# Fitting a nanobody to A-type ATP synthase subunit F

The surface this nanobody covers on archaeal A-type ATP synthase subunit F is built around largely hydrophobic beta strands. Helices and loops border them, mixing further nonpolar side chains with charged ones.

Target sequence: MAKEQVGNIAVVGERALVLGFRLIGVENSFMAEGKKGVEKLLELYKSKKYSLIMASENIKSDMDRKMLDTIETSTNPLVVFIPLPGGKEEESVSELAKRILGVDISG

Starting nanobody: EVQLVESGGGVVQPGGSLRLSCAASGFSVGYAFVYWYRQAAGIERELIARIVHFDSTFYVDSVKGRFTISRDNSENTMYLQMNSLRAEDTGLYYCAKLDFSGINFGGLIWGQGTLVTVSS

Predicted complex (target, then binder):
Amino acid sequence: MAKEQVGNIAVVGERALVLGFRLIGVENSFMAEGKKGVEKLLELYKSKKYSLIMASENIKSDMDRKMLDTIETSTNPLVVFIPLPGGKEEESVSELAKRILGVDISG
Amino acid sequence: EVQLVESGGGVVQPGGSLRLSCAASGFSVGYAFVYWYRQAAGIERELIARIVHFDSTFYVDSVKGRFTISRDNSENTMYLQMNSLRAEDTGLYYCAKLDFSGINFGGLIWGQGTLVTVSS
Repeated sequence: MAKEQVGNIAVVGERALVLGFRLIGVENSFMAEGKKGVEKLLELYKSKKYSLIMASENIKSDMDRKMLDTIETSTNPLVVFIPLPGGKEEESVSELAKRILGVDISG
Repeated sequence: EVQLVESGGGVVQPGGSLRLSCAASGFSVGYAFVYWYRQAAGIERELIARIVHFDSTFYVDSVKGRFTISRDNSENTMYLQMNSLRAEDTGLYYCAKLDFSGINFGGLIWGQGTLVTVSS
């Protein structure tokens, strides 16, 4: 039997990622990079407040392998790492965010 | 409305192959975060693979190199090619899609599952 899982969304990552998601209305967007990005991701993960955490792929390079394996295989919360395309900055990220969320931000 | 229908499950011997399909309606697989999960008896569902924007894929270690996730946007269908199957791969296989209830709430919508049995 299929069940829909609904819960709060969080975003963690560099400035471009966070500002892009905030532009389209994601309230729980946390600016943190490097070791502090890992710390924030783990805090959000352990908090049990979120069903979905979207994190910058750049945070992966600062995570140990065992921790990363745990995070990437989690279902609740679901953790997704977002690669940022090169070239375009905040607007490219906000357009990506719209497609990911399926949201029309013109309203 | 969003629907996901899995097919292609069956009984196969160890070392065999199967290709699972996940036919989608109500959304485009090309723009979605889509996943394969499996569930062995008595255990919670576990992620096995996902494909997201820019065709970025992820596989858990237990299936990496043996399973391949893909999608065909013209058929609006996601696939899981499973090779070198083992008894431990036996279970109910689900496709799922990340879906949102407004901007700040999201979760997975699930198909009904297709059974894969690996036994001699």

All structures and outcomes here are computed by a structure prediction model, so real binding may differ. Each mutant is made from, and compared with, the best design so far, called the current lead.

## 1. What does Phe58Ile/Phe100His do?

Prediction: A loss, so the starting design remains the lead.

In the lead, CDR2's Phe58 rests on target Glu72 and Thr73, while CDR3's Phe100 sits among target Ile9, Leu52, Ile100 and Leu101. The mutant cannot be placed reliably. Polar histidine probably suits that oily cluster poorly, although either substitution could be responsible.

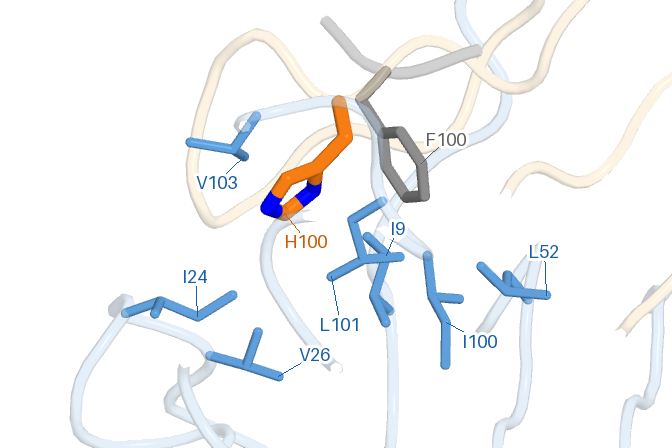
Phe100His near target Ile9, Leu52, Ile100 and Leu101, with the old side chain gray, the new one orange and target residues blue. Only one of the repeated predictions is pictured each time, with dashes for its possible hydrogen bonds; a bond that most other predictions lack is treated as absent in the text.

## 2. How does Arg50Tyr/Phe105Gln compare?

Prediction: About level, and the lead stays.

In CDR2, Arg50 forms a salt bridge with target Glu72 and hydrogen-bonds to its backbone. Tyrosine trades both for packing against target Val80. In CDR3, position 105 shifts from target Gly7 and Asn8 to Val6 and Gly7. Gains and losses may cancel.

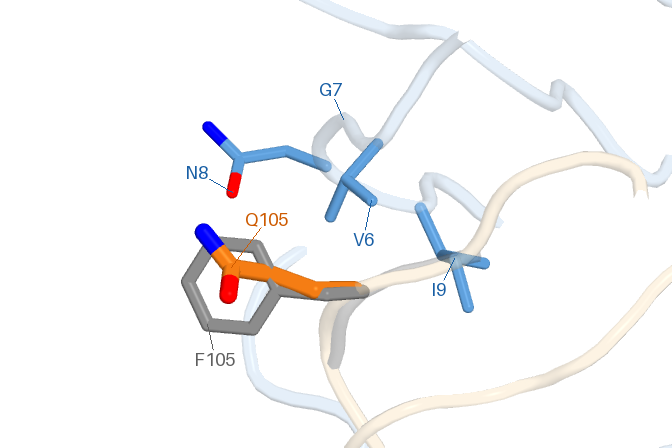
Phe105Gln beside target Val6, Gly7, Asn8 and Ile9.

## 3. What happens with Phe33Ile?

Prediction: The mutant scores above the lead and replaces it.

This CDR1 phenylalanine touches target Val80, Ile82 and Ile100, whereas isoleucine keeps only Val80. Meanwhile, binder Val52 gains contact with target Pro83. The smaller side chain may let CDR2 settle differently, though the contacts alone do not establish why it is favored.

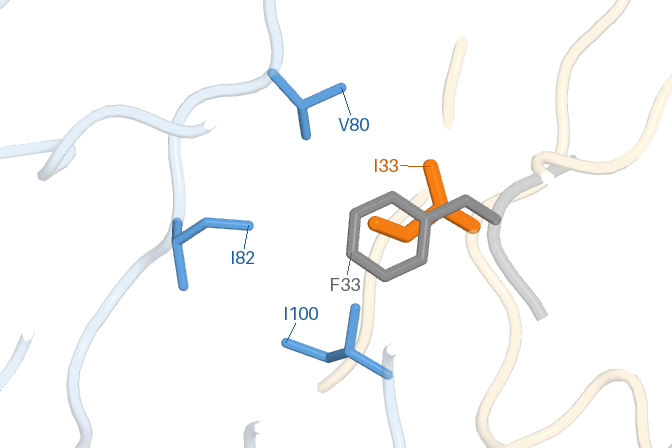
Phe33Ile with target Val80, Ile82 and Ile100.

## 4. What is the effect of Leu108Asn?

Prediction: A large loss, and Leu108 is retained.

This CDR3 leucine lies against Leu78 on a target strand. With asparagine, no dependable binding arrangement emerges. A short side chain with its amide close to the backbone plausibly offers too little nonpolar surface to cover that leucine.

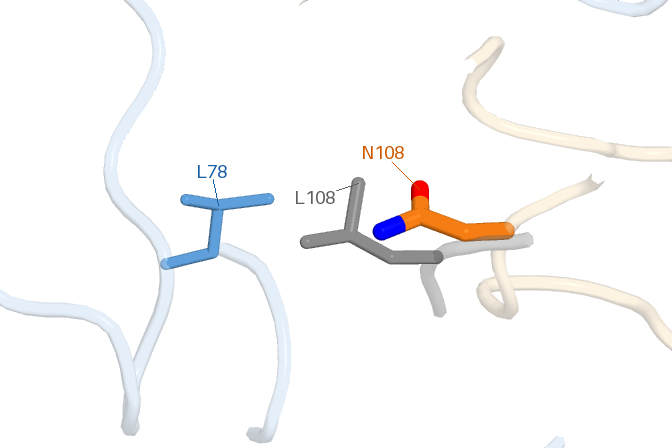
Leu108Asn next to target Leu78.

## 5. Where does His53Asn/Phe58Ser rank?

Prediction: Far below the current lead, so neither substitution is kept.

Both remove rings from CDR2. His53 had fitted against target Ile82, Leu96 and Ile100, and Phe58 against target Glu72 and Thr73. The mutant's placement is uncertain. Small polar side chains probably cannot replace that packing, but their separate costs are unknown.

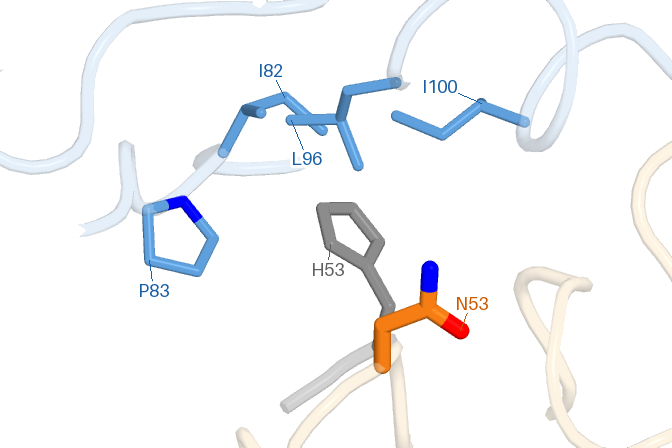
His53Asn, laid onto the earlier design's pose, with target Ile82, Pro83, Leu96 and Ile100.

## 6. What comes of Leu98Ile/Asn104Arg/Gly106Leu?

Prediction: A large gain, and all three CDR3 substitutions enter the lead.

Ile98 keeps leucine's contact with target Leu52 and adds Leu78. Asn104 had hydrogen-bonded to the target backbone at Ile9, Gly25 and Glu27, and Gly106 to target Gly7 and Ser51. Their replacements only graze the target's N-terminal stretch.

Between them, binder Phe105 takes over the backbone bond to target Gly7 and now nestles against Ile9, Leu52 and Leu78. Binder Ser56 also gains a hydrogen bond to target Glu57, while framework Tyr37 leaves target Thr75. The loop appears to exchange polar contacts for better hydrophobic burial, though no single substitution can take the credit.

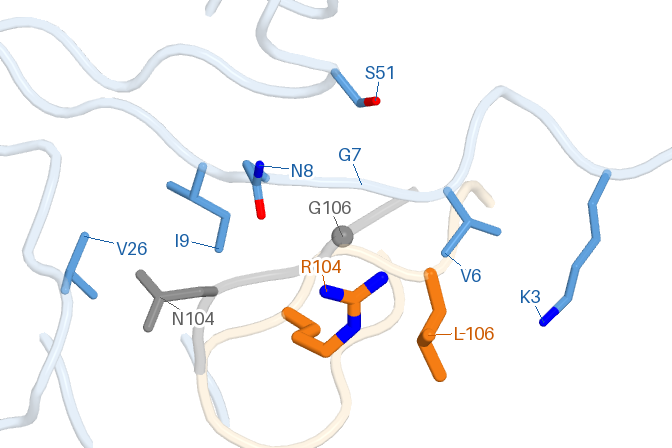
Asn104Arg and Gly106Leu near target Lys3, Val6, Gly7, Asn8 and Ile9.

## 7. How does Tyr31Ser/His53Trp/Arg104Gln fare?

Prediction: Essentially unchanged, and the lead stands.

Trp53 preserves histidine's contacts and also reaches target Phe21 and Ala97, while Gln104 meets target Val6. However, CDR1's Ser31 keeps target Arg99 but loses Leu96, and binder Leu108 leaves target Leu78. There seems to be room for a larger ring at 53, with any benefit possibly offset elsewhere.

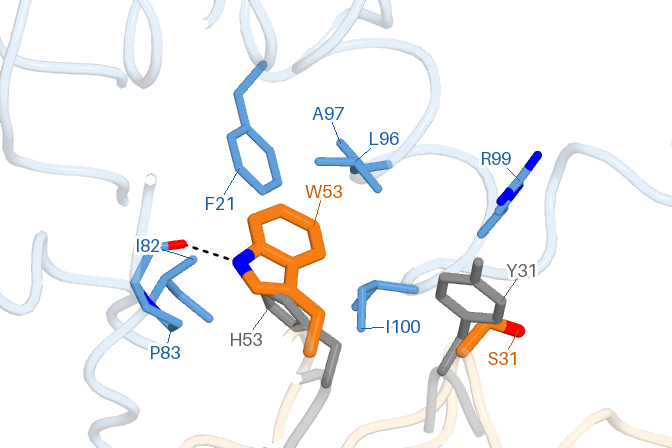
His53Trp and Tyr31Ser with target Phe21, Ile82, Leu96, Ala97 and Arg99.

## 8. What does Ile33Phe do in this setting?

Prediction: No appreciable difference, so Ile33 stays.

Isoleucine now touches target Val80 and Ile100, and restoring phenylalanine adds Met54 and Ile82. The extra contact brings no computed advantage. Isoleucine's earlier edge apparently depended on its surroundings, which have since changed in CDR3.

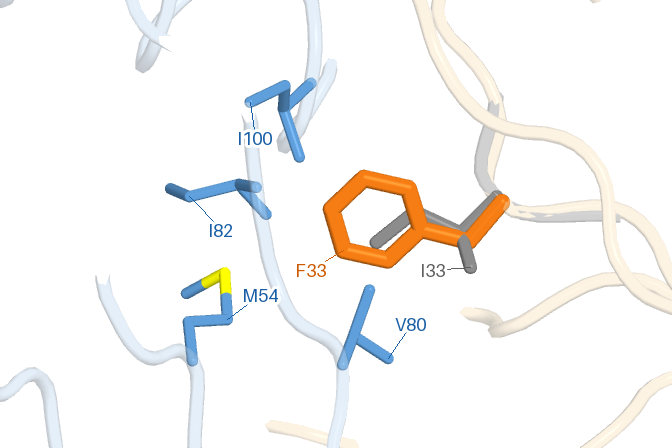
Ile33Phe among target Met54, Val80, Ile82 and Ile100.

## 9. What follows from Phe58Arg/Phe105Ile?

Prediction: The pair is computed to be unfavorable and is dropped.

Arg58 forms salt bridges with target Asp69 and Glu72 but gives up Thr73. Ile105 keeps the backbone bond to target Gly7 but misses Gln5 and Leu78. Surface salt bridges often yield little because water competes for the charges, so they may not repay the lost aromatic packing.

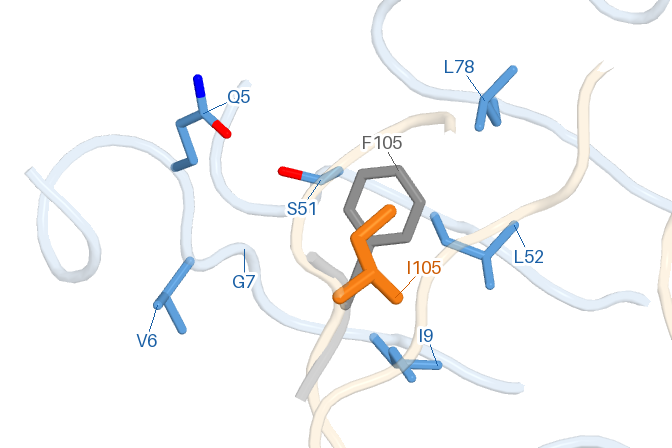
Phe105Ile with target Gln5, Gly7, Ile9, Leu52 and Leu78.

## 10. How does His53Gly/Ile103Tyr/Gly107Tyr compare?

Prediction: It scores far below the current lead and is set aside.

Glycine removes the ring with which His53 packs and hydrogen-bonds to target Pro83. In CDR3, bulky tyrosines replace Ile103, which lies on target Gly25 and Val26, and Gly107, which has no stable partner. Lost packing and crowding are both plausible, but there is no trustworthy pose to distinguish them.

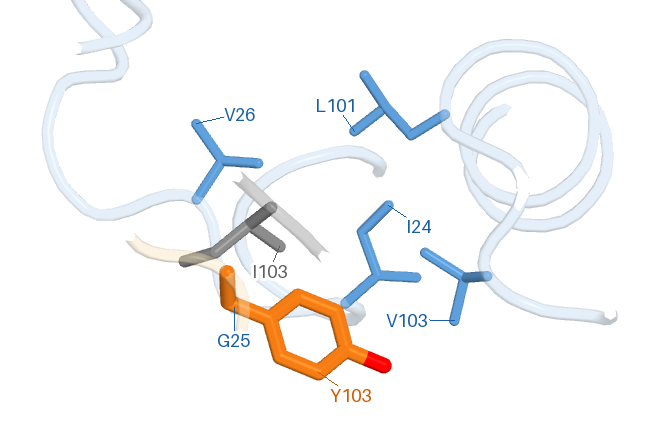
Ile103Tyr near target Ile24, Gly25, Val26, Leu101 and Val103.

## 11. What about His53Gly alone?

Prediction: A loss, so His53 remains.

Glycine gives up histidine's contacts with target Ile82, Pro83, Leu96 and Ile100, and neighboring binder Phe54 also loses target Pro83. This supports a need to fill the hollow. The penalty is milder than in mutant 10, suggesting that one or both tyrosines added to it there.

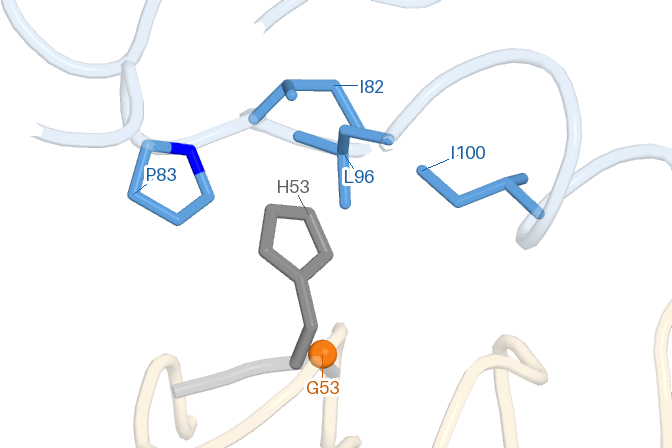
His53Gly with target Ile82, Pro83, Leu96 and Ile100.

## 12. What does Gly107Ser do?

Prediction: It scores about the same, leaving the lead in place.

Neither glycine nor serine engages the target steadily, although binder Ile103 picks up target Leu101. This CDR3 position seems to have space for a small polar group.

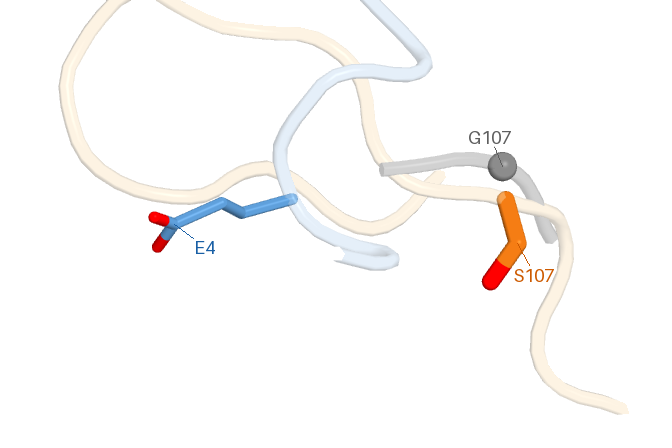
Gly107Ser near target Glu4.

## 13. What does Gly107Asn do?

Prediction: Another neutral result, and Gly107 is retained.

Where glycine has no lasting contact, asparagine just brushes target Lys3, Glu4 and Gln5. Such glancing encounters with a polar terminal segment probably contribute little.

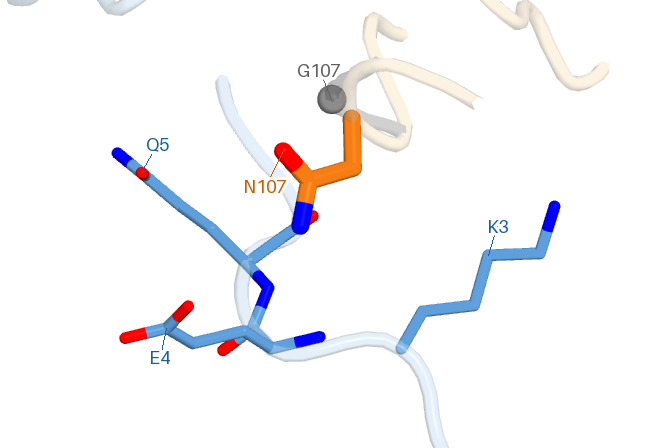
Gly107Asn beside target Lys3, Glu4 and Gln5.

## 14. Where does Phe54Tyr/Leu108Gln rank?

Prediction: Above the current lead, so both substitutions carry forward.

In CDR2, Tyr54 keeps the ring against target Pro83 and Pro85 and adds packing and a hydrogen bond with Glu91. Binder Tyr31 gains contact with that glutamate too. The new hydroxyl is a plausible source of the gain, but it is not tested alone.

Gln108 still covers target Leu78. Being one methylene longer than the asparagine of mutant 4, it may pack while leaving its amide exposed, though the surrounding loop also differs.

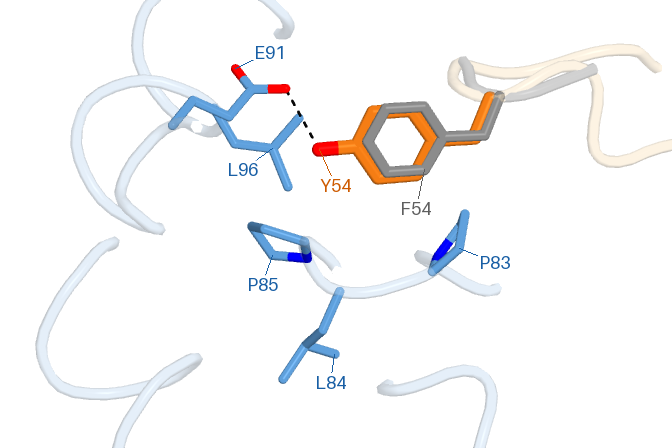
Phe54Tyr with target Pro83, Pro85 and Glu91.

## 15. What happens with Phe100Thr/Gly102Ser/Phe105Val?

Prediction: This CDR3 combination is strongly unfavorable and is not kept.

Thr100 hydrogen-bonds to the backbone of target Leu101 but abandons phenylalanine's hydrophobic cluster. Val105 holds the bond to target Gly7 yet falls short of Leu78, and Ser102 loses glycine's faint contacts. CDR2 also loses hydrogen bonds to target Glu57 and Glu91. Removing both rings probably leaves the target's strands poorly covered.

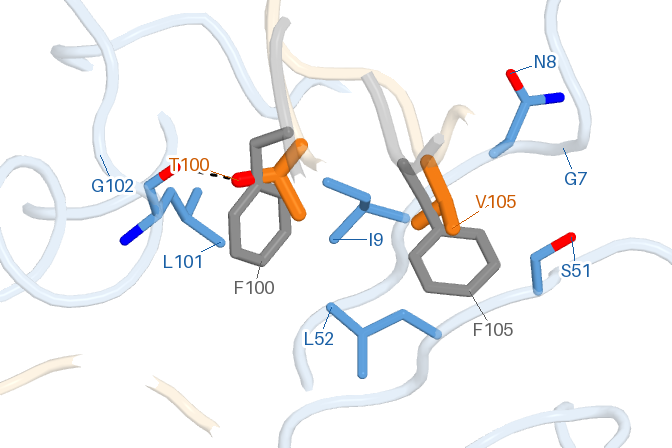
Phe105Val and Phe100Thr with target Gly7, Ile9, Ser51, Leu52 and Leu101.

## 16. How does Ile98Pro/Ile103Leu fare?

Prediction: A large loss, so both isoleucines stay.

Pro98 loses target Leu52 and scarcely reaches Leu78, which binder Gln108 also releases. Leu103 keeps target Gly25 but not Val26. Proline restricts the backbone and lacks an amide hydrogen, so it may distort the base of CDR3, though the altered branching at 103 could also matter.

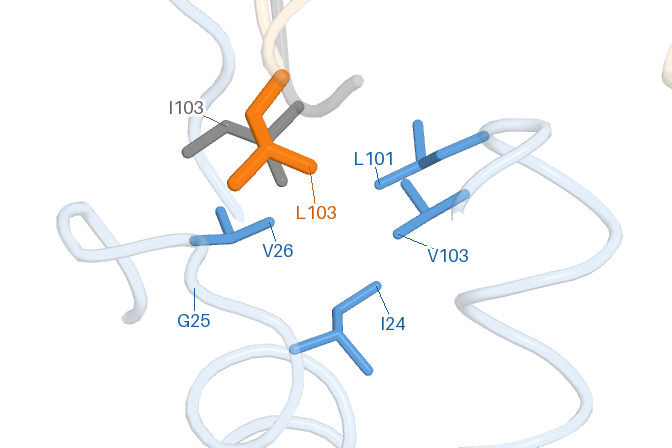
Ile103Leu near target Ile24, Gly25 and Val26.

## 17. What is the effect of Tyr31Glu/Tyr35Trp?

Prediction: This CDR1 pair scores far below the lead, which is unchanged.

Glu31 makes a salt bridge with target Arg99 but sacrifices tyrosine's hydrogen bond to Glu91 and contact with Leu96. Trp35 adds target Val80 to the existing Leu78 contact, while binder Ile33, Arg50 and His53 each lose some packing. The larger ring may displace its neighbors, and target Glu91 may repel the new glutamate.

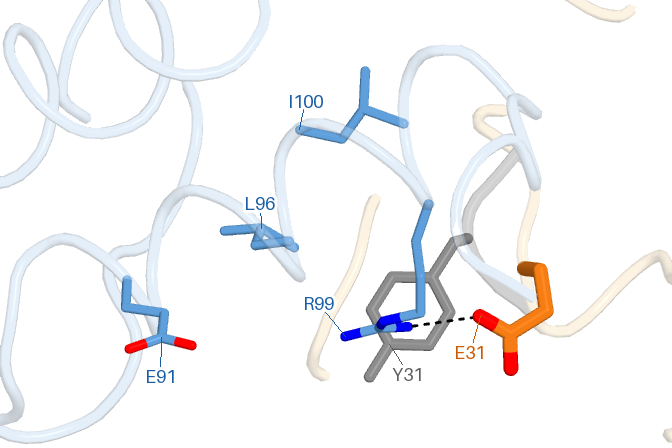
Tyr31Glu with target Glu91, Leu96, Arg99 and Ile100.

## What this target wants from a binder

The best design overall is mutant 14, a large predicted gain over the start. It carries Phe33Ile/Phe54Tyr/Leu98Ile/Asn104Arg/Gly106Leu/Leu108Gln, and its interface is modelled with confidence.

Final nanobody: EVQLVESGGGVVQPGGSLRLSCAASGFSVGYAIVYWYRQAAGIERELIARIVHYDSTFYVDSVKGRFTISRDNSENTMYLQMNSLRAEDTGLYYCAKIDFSGIRFLGQIWGQGTLVTVSS

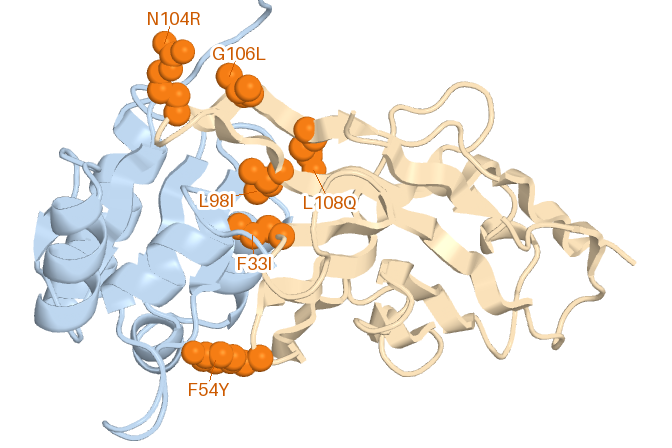
The final complex, with the target pale blue, the binder pale orange and side chains that differ from the start as orange spheres.

The predictions favor hydrophobic cover for target Ile9, Leu52, Leu78 and Val80. The binder supplies it through Phe100 and Phe105, supported by Ile98, Tyr35 and either isoleucine or phenylalanine at 33. Position 108 appears to need enough reach to meet target Leu78, as leucine and glutamine have.

Around that core, they favor rings on the binder: histidine, or possibly tryptophan, at 53, phenylalanine at 58, and tyrosines at 31 and 54 that both pack and hydrogen-bond to target Glu91. Binder position 107 accepts glycine, serine or asparagine.

They disfavor glycine at 53 and asparagine at 108. Judging from combined substitutions, they also argue against shrinking the CDR3 phenylalanines, putting proline at 98, and trading aromatic packing for salt bridges at the rim.